# Designing a minibinder against an Aquimarina DUF4251 protein

The target is a DUF4251 domain-containing protein from an unclassified Aquimarina, possibly just one domain of it.

Target sequence: MKILILGFLTLSFMTRSLDIEKLLYKHIDQIQNALPIHEGNHPSINSYVIKGDYEYLGEQYKDIYISTDKNKIIQNFSFGIIGRMNRQFYDKMITEYGEPDEITKKDNITTGKPSISRGITSMESTYTLKECTFEEEPLYIIWNKEGYTVKVLLKQEQRTTIKSIFITIGNVNL

Starting binder, 66 residues: PKLKRDDANGIVTIFFDDDPDKIVTIHLRRHPDGSITIRIDIEGDPDLTDSQEIVVDAMILLLEQN

The two are predicted to dock like this:
């Protein structure tokens, strides 16, 4: 408790809120503790993780995920927060970024029956996307800023009882 | 987690370091009428942990951006 409070008081070392705006579009080597996490048939994108204890607009999260291009230039930062996005957190986003450019929900959802074959469980859903308000339980919310995007994914999936907020900052069109 | 991506076909396969028997494959198709179909195939225990679900959700979002 005391150690966390003391660490929180140093503004110049606000490691809990990583200075994403200074690190976006820089070479991954500027982040000393980024660990590679990608494998397989190498895409044009490399992935890394930074482990720790971080804070975003008053919410705690553990890990920051980083995507780079083939030249190891940072394209975005992503992180997850467990819980629902309430009005208070949304209002903090408005204070930070202004009014969102897009709020979108799933519409006309058709979900097929789950199936199991040879130890593989399969589920299929079809939907369209529709503009909505924050009160209509959106799927995602987008702010387009100069040089980067903030995209929030709000997962309320029927498969799980766990609600989560996933935030991506940077180039979200990889 | 480790990822195998086939962006041309809208497929991501996810392998979990601490759960090697669980493999999640996500296939996203966009239809001419604007609708989206997501298929999720889970090999192994279909009950995802909280951390696994966050990764799966992030990959769905990644595919939806294309």
């Amino acid at each position: 408790m005391k150690i966390l409070i003391l660490g929180f008081l140093t503004l110049s070392f606000m490691t809990r809120s990583l200075d994403i705006e200074k690190l976006l579009y820089k070479h991954i080597d500027q982040i000393q503790n980024a660990l590679p996490i990608h494998e397989g048939n190498h895409p044009s994108i490399n992935s890394y993780v930074i482990k720790g204890d971080y804070e975003y607009l008053g919410e705690q999260y553990k890990d920051i995920y980083i995507s780079t291009d083939k030249n190891k230039i940072i394209q975005n930062f992503s992180f997850g927060i467990i819980g629902r996005m309430n009005r208070q957190f949304y209002d903090k986003m408005i204070t930070e970024y202004g009014e969102p450019d897009e709020i979108t929900k799933k519409d006309n959802i058709t979900t097929g029956k789950p199936s199991i074959s040879r130890g593989i469980t399969s589920m299929e859903s079809t939907y369209t996307l529709k503009e909505c308000t924050f009160e209509e339980e959106p799927l995602y919310i987008i702010w387009n800023k100069e040089g980067y995007t903030v995209k929030v994914l709000l997962k309320q999936e029927q498969r799980t009882t766990i609600k989560s907020i996933f935030i991506t900052i940077g180039n979200v069109n990889l | 987690p480790k990822l195998k991506r086939d962006d041309a076909n809208g497929i991501v396969t996810i392998f979990f370091d601490d759960d090697p028997d669980k493999i999640v494959t996500i296939h996203l198709r966009r239809h001419p009428d604007g609708s989206i179909t997501i298929r999720i195939d889970i090999e192994g225990d279909p009950d995802l942990t909280d951390s696994q679900e966050i990764v799966v959700d992030a990959m769905i979002l990644l595919l939806e951006q294309n």

The site consists mostly of strands. The binder's fourth strand pairs with target residues Thr121 to Tyr127, its helix lies across target Leu153, Ile162 and Phe166, and its first strand meets a target loop around Glu39. All structures and binding effects here are computed estimates that would need confirming by experiment.

## Design 1

Problem: How do Ser35Thr and Glu64Gly affect the binder's recognition of the target?

Solution: Predicted recognition suffers, so the starting binder remains the running best. Binder Thr35 gains packing on target Thr128, but helix residue 64 loses its hydrogen bond to target Tyr127. The binder shifts, shedding contacts with target Thr121, Ile162 and Phe166. Glycine's tendency to loosen helices may contribute.

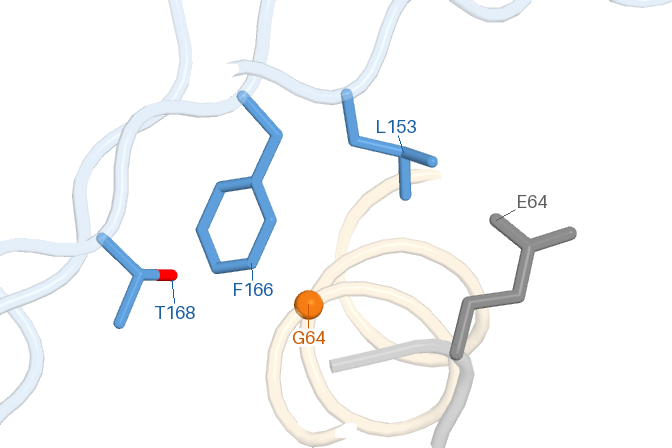
Glu64Gly near target Leu153, Phe166 and Thr168, with the old binder laid onto the new pose, the old side chain gray, the new orange and target residues blue. Only one of the repeated predictions is pictured each time, with dashes for its possible hydrogen bonds; the discussion ignores those that don't recur across predictions.

## Design 2

Problem: Is the binder improved by Arg39Gln and Gln65Phe?

Solution: It appears not; predicted binding is about the same, and neither is kept. Binder strand residue 39 gives up its hydrogen bond to target Ser122. In the helix, Phe65 trades contacts with target Val172 for packing on target Lys151, which may compensate.

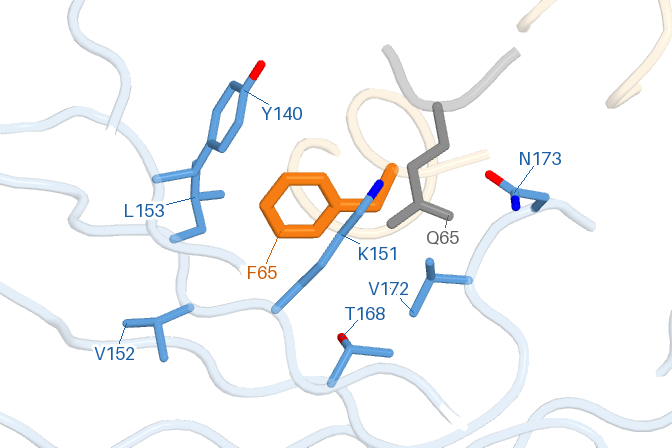
Gln65Phe among target Lys151, Val172 and Asn173.

## Design 3

Problem: Are Ile36Lys and Glu53Ile likely to harm binding?

Solution: No, they are predicted to help, and this becomes the running best. Binder Lys36 keeps the backbone pairing with target Tyr127 but loses isoleucine's packing on it and on target Leu129. Helix residue 53 only grazes the target before and after. The gain may be indirect: binder Asp57 now packs on target Phe166, and binder Glu64 hydrogen-bonds to target Tyr140.

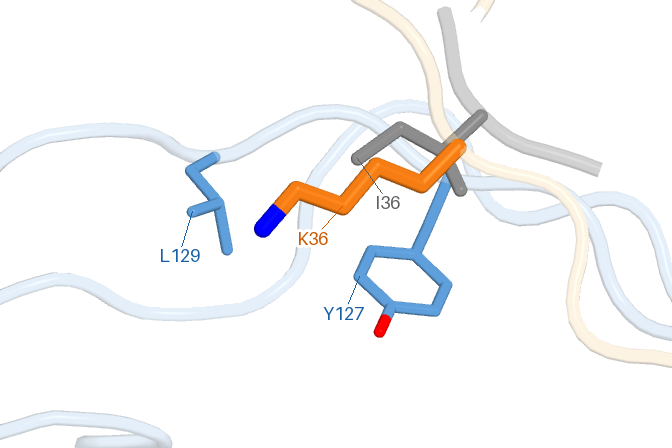
Ile36Lys beside target Tyr127 and Leu129.

## Design 4

Problem: Rank Ile53Thr with Ala58Gly against the running best: which binds more strongly?

Solution: Neither; they look equivalent in the prediction, and the running best stands. In the binder's helix, Thr53 settles against target Ile162, while Gly58 lacks the methyl group that rested on target Phe166. These small changes may cancel.

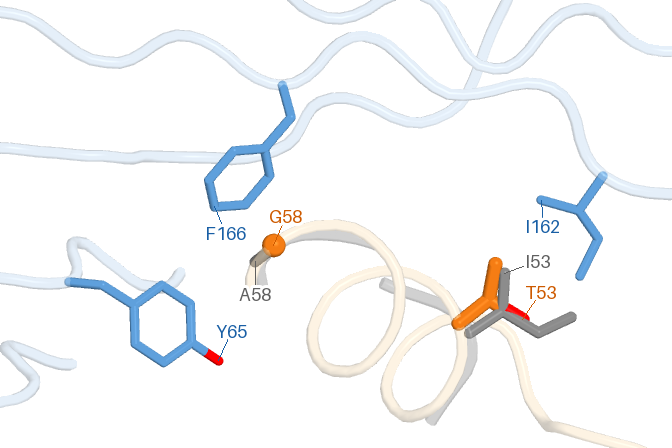
Ile53Thr and Ala58Gly with target Tyr65, Ile162 and Phe166.

## Design 5

Problem: Do Phe15Tyr and Thr49Pro weaken binding?

Solution: No, predicted binding strengthens greatly, and both carry forward. Neither binder Tyr15, in the second strand, nor Pro49, in a loop, touches the target steadily, so their contacts do not explain the result. Proline may stiffen the approach to the helix. Elsewhere, binder Lys36 gains packing on target Tyr127 and a hydrogen bond to target Tyr140, while the helix exchanges some contacts.

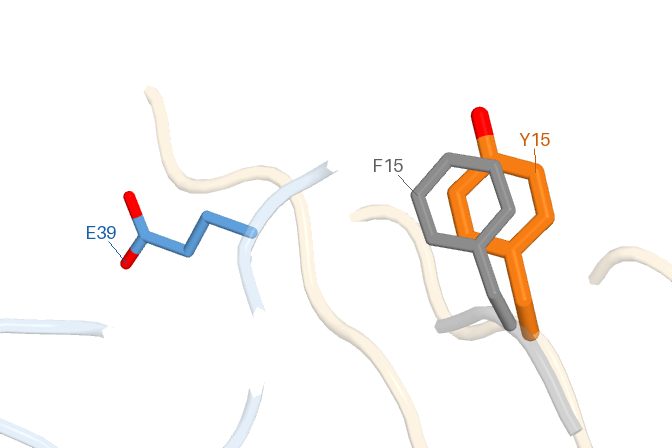
Phe15Tyr with target Glu39.

## Design 6

Problem: What do Pro1Ile and Asp50Ile do to recognition of the target?

Solution: Recognition is predicted to suffer, and both are dropped. The binder's first residue moves from target Tyr65 to Ile37. Helix residue 50 keeps target Ile82 but swaps Ile162 for Thr160, and binder Lys36 loses its bond to target Tyr140. Extra hydrophobic surface does not seem sufficient here.

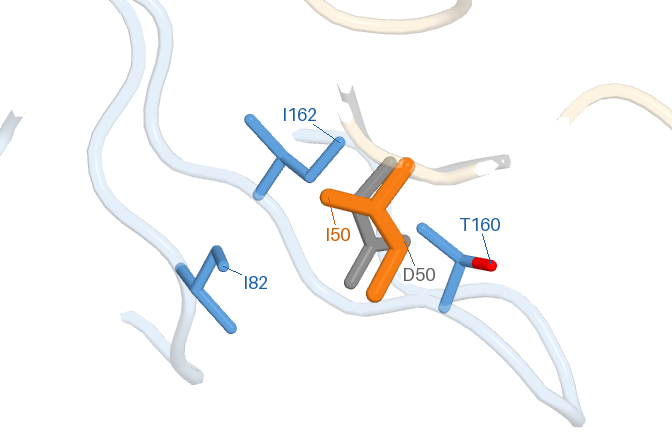
Asp50Ile near target Ile82, Thr160 and Ile162.

## Design 7

Problem: Is the binder improved by Pro1Met and Asp57Gln?

Solution: It appears so in the prediction, making this the running best. Binder Met1 keeps the contact with target Tyr65. In the helix, Gln57 retains packing on target Leu153 and a hydrogen bond to target Ser164, while binder Ala58 and Ile60 gain packing on target Tyr65 and Leu153, respectively. A neutral amide may suit this partly hydrophobic face better than a carboxylate, though Met1 could also contribute.

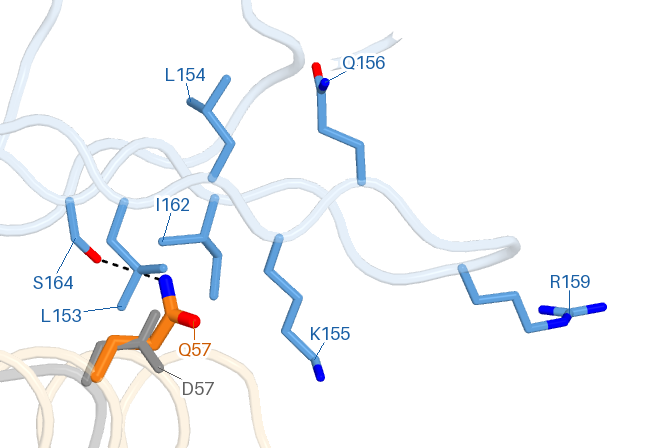
Asp57Gln near target Leu153, Lys155 and Ser164.

## Design 8

Problem: Are Thr37Tyr and Ile40Val likely to harm binding?

Solution: No, they are predicted to be neutral, and neither is kept. On the binder's pairing strand, residue 37 switches its hydrogen bond from target Thr126 to Glu124. Binder Val40 still pairs with target Met123 through the backbone, which probably explains why the smaller side chain is tolerated.

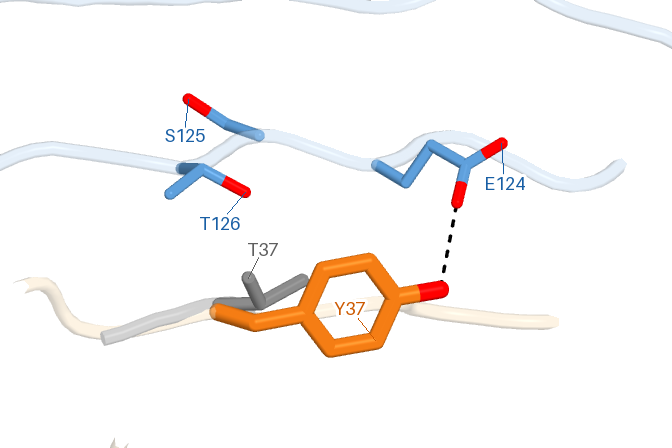
Thr37Tyr beside target Glu124, Ser125 and Thr126.

## Design 9

Problem: Rank Leu3Tyr with Ser35Ala against the running best: which binds more strongly?

Solution: Their predicted binding looks equivalent, so the running best stands. Binder Tyr3 preserves the first strand's backbone bonds to target Ile37 and Glu39, adding packing on target His38 and a hydrogen bond to target Ser47. However, binder Arg5 loses its bonds to target Ser47 and Ser67, suggesting an even trade. Binder residue 35 stays peripheral.

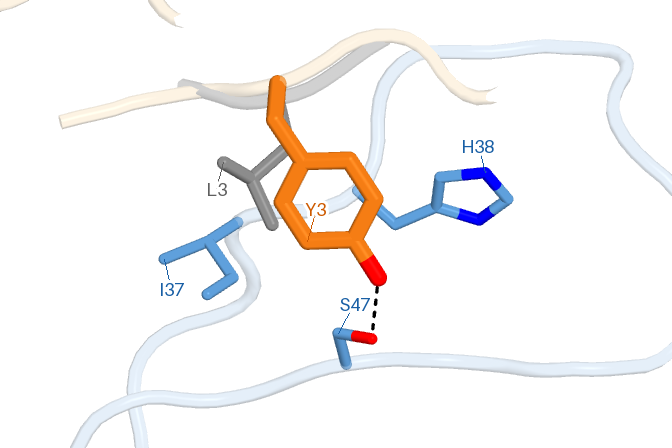
Leu3Tyr with target Ile37, His38 and Ser47.

## Design 10

Problem: Do Lys36Gln and Ile40Lys weaken binding?

Solution: No, predicted binding looks unaffected, and neither is adopted. Binder Gln36 loses target Tyr140 and Leu174 but adds a hydrogen bond to target Tyr127, so lysine seems replaceable by another long, polar residue. Binder Lys40 maintains the strand pairing despite approaching the like charge of target Lys155.

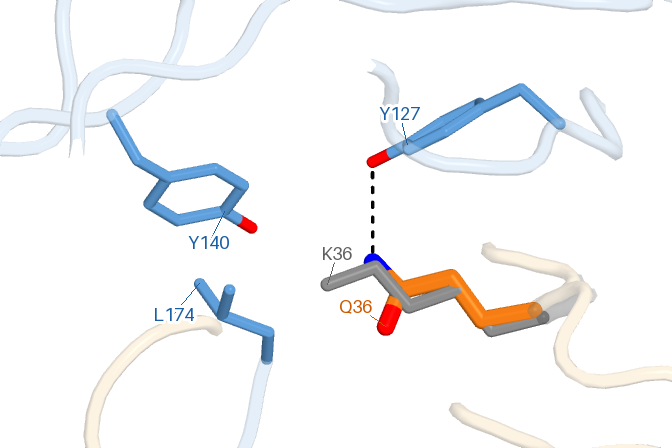
Lys36Gln among target Tyr127, Tyr140 and Leu174.

## Design 11

Problem: How do Ile54Ala and Gln57Glu affect recognition?

Solution: Predicted recognition suffers badly, and both are discarded. Binder Ala54 loses isoleucine's packing on target Gly80 and Ile162. Binder Glu57 leaves target Leu153 and Ser164 for Lys155, whose opposite charge does not rescue the design. The helix probably loses its seating, though the two substitutions' effects cannot be separated.

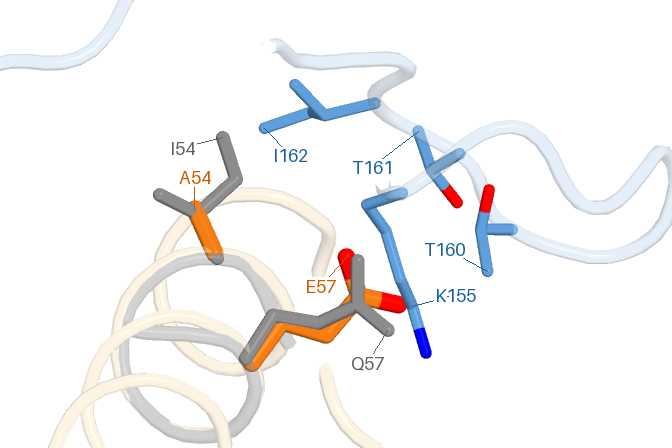
Gln57Glu and Ile54Ala near target Lys155, Thr160 and Ile162, with the old binder laid onto the new pose.

## Design 12

Problem: Is the binder improved by Asp50Arg and Gln65Ala?

Solution: It appears not; predicted binding worsens, and the running best stands. Binder Arg50 gains packing on target Ile162. At the helix's other end, Ala65 loses packing on target Phe166 and hydrogen bonds with target Asn171 and Asn173. Since phenylalanine was tolerated there earlier, lost bulk may matter, but replacing Asp50 could also be costly.

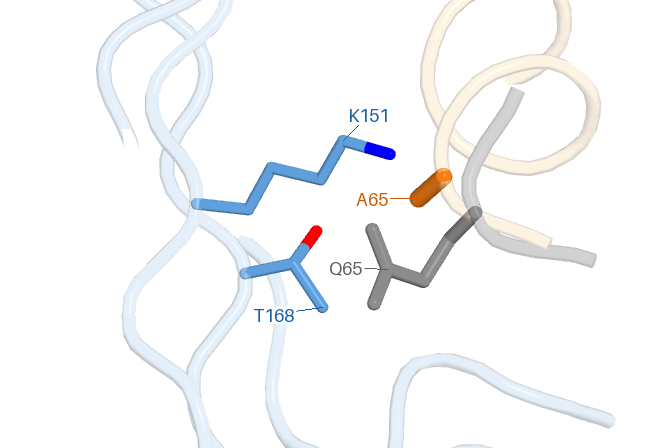
Gln65Ala near target Lys151 and Thr168, with the old binder laid onto the new pose.

## Design 13

Problem: Are Lys36Phe and Asn66His likely to harm binding?

Solution: Yes, they are predicted to be very harmful, and neither is kept. Binder Phe36 packs on target Tyr127 and Leu129, as the original isoleucine did, but loses target Tyr140 and Leu174. Binder Arg5 and Arg30 also lose hydrogen bonds. Terminal residue 66 only brushes target Asn173 in either form, so a preference for a flexible, polar residue at 36 is plausible, though unproven.

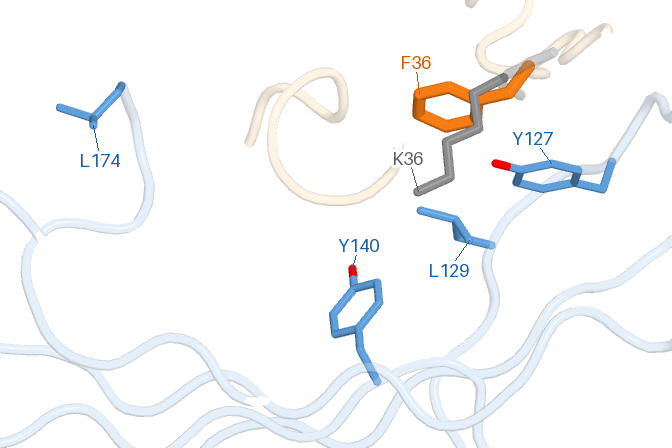
Lys36Phe with target Tyr127, Leu129, Tyr140 and Leu174.

## Design 14

Problem: Rank His31Gln with Ile38Glu against the running best: which binds more strongly?

Solution: Neither is predicted to be stronger, so the running best stays. Binder residue 31, in the third strand, has little contact to lose. Binder Glu38 keeps the backbone pairing with target Ser125 and adds packing and a hydrogen bond to target Tyr127, perhaps offset by lost helix packing on target Leu153 and Ser164.

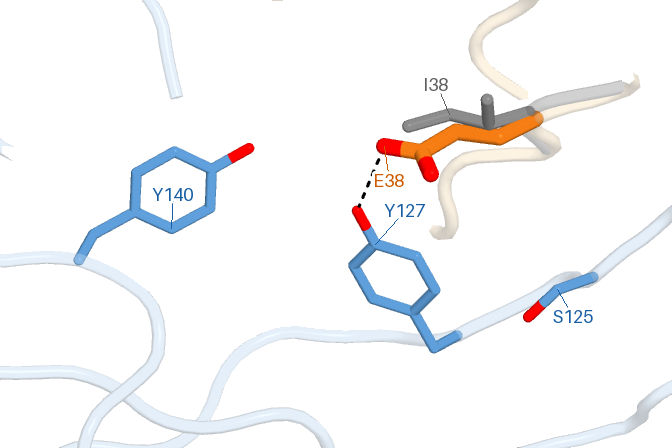
Ile38Glu beside target Ser125, Tyr127 and Tyr140.

## Design 15

Problem: Do Gly34Ala and Arg39Tyr weaken binding?

Solution: Yes, sharply in the prediction, and both are dropped. On the pairing strand, binder residue 39 moves from target Glu124 to Met123, and Ala34 loses glycine's faint contact with target Thr128. The binder shifts, breaking its first strand's backbone bond to target Ile37. Glutamine was tolerated at 39, so lost charge alone is an unlikely cause; the ring's bulk or the loss of glycine's flexibility may be responsible.

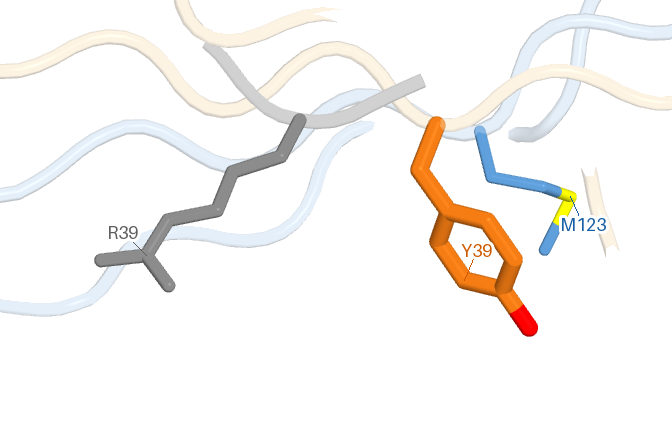
Arg39Tyr beside target Met123, with the old binder laid onto the new pose.

## Design 16

Problem: What effect do Ser35Ile and Ile53Leu have on recognition?

Solution: Predicted recognition looks essentially the same, and neither carries forward. Binder Ile35 adds packing on target Thr128. Helix residue Leu53 retains target Lys155 and Thr160 but loses Ile162. Both positions seem to accept several shapes.

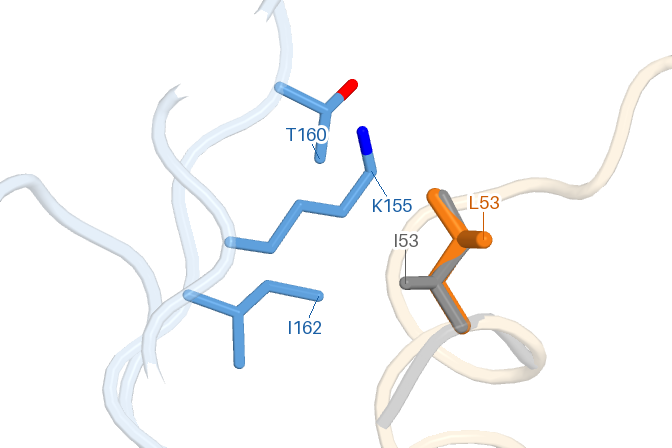
Ile53Leu against target Lys155, Thr160 and Ile162.

## Design 17

Problem: Is the binder improved by Arg5Lys and Ile40Leu?

Solution: It appears not; predicted binding hardly changes, and the running best stands. Binder Lys5 trades packing on target Ile45 and hydrogen bonds to target Ser47 and Ser67 for packing on target His38, suggesting those bonds are dispensable. Binder Leu40 preserves the backbone pairing with target Met123.

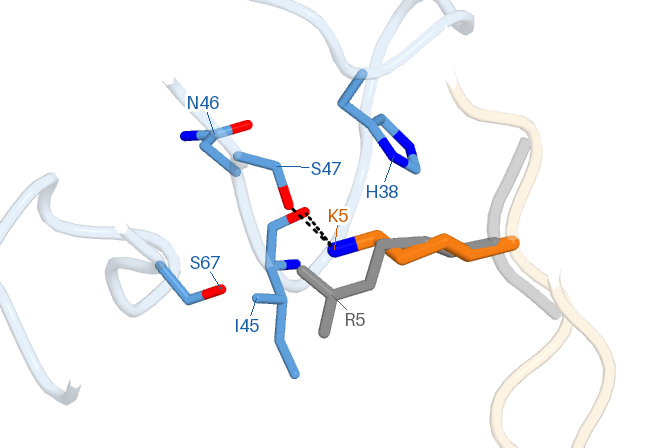
Arg5Lys near target His38, Ile45, Ser47 and Ser67.

## What this target wants

The overall best is design 7, predicted to bind far better than the start. It carries Pro1Met, Phe15Tyr, Ile36Lys, Thr49Pro, Glu53Ile and Asp57Gln.

Final sequence: MKLKRDDANGIVTIYFDDDPDKIVTIHLRRHPDGSKTIRIDIEGDPDLPDSQIIVVQAMILLLEQN

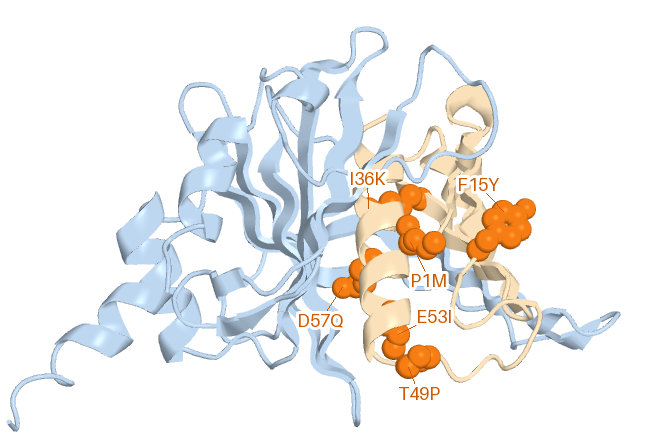
The final complex, with the target pale blue, the binder pale orange and side chains that differ from the start as orange spheres.

The predictions favor a binder that pairs along two stretches of backbone: its residues 36, 38, 40 and 42 with target Tyr127, Ser125, Met123 and Thr121, and its residue 3 with target Ile37 and Glu39. Side chains can vary at binder positions 3, 37, 38 and 40, whereas 36 and 39 seem best kept long and polar.

On the binder's helix, the predictions favor hydrophobic Ile54 against target Ile162 and neutral Gln57 at target Leu153 and Ser164. The best design also rests Leu61 on target Phe166, sets Glu64 between target Tyr140 and Lys151, and keeps a sizeable side chain at 65. Binder Tyr15 and Pro49 are worth retaining together, although neither makes steady contact.

The predictions argue against aromatic rings at binder positions 36 and 39, against shrinking 54, 64 or 65, against an acid at 57, and against replacing Asp50 with isoleucine or arginine. Each warning rests on substitutions made in pairs, so the partner may share the blame.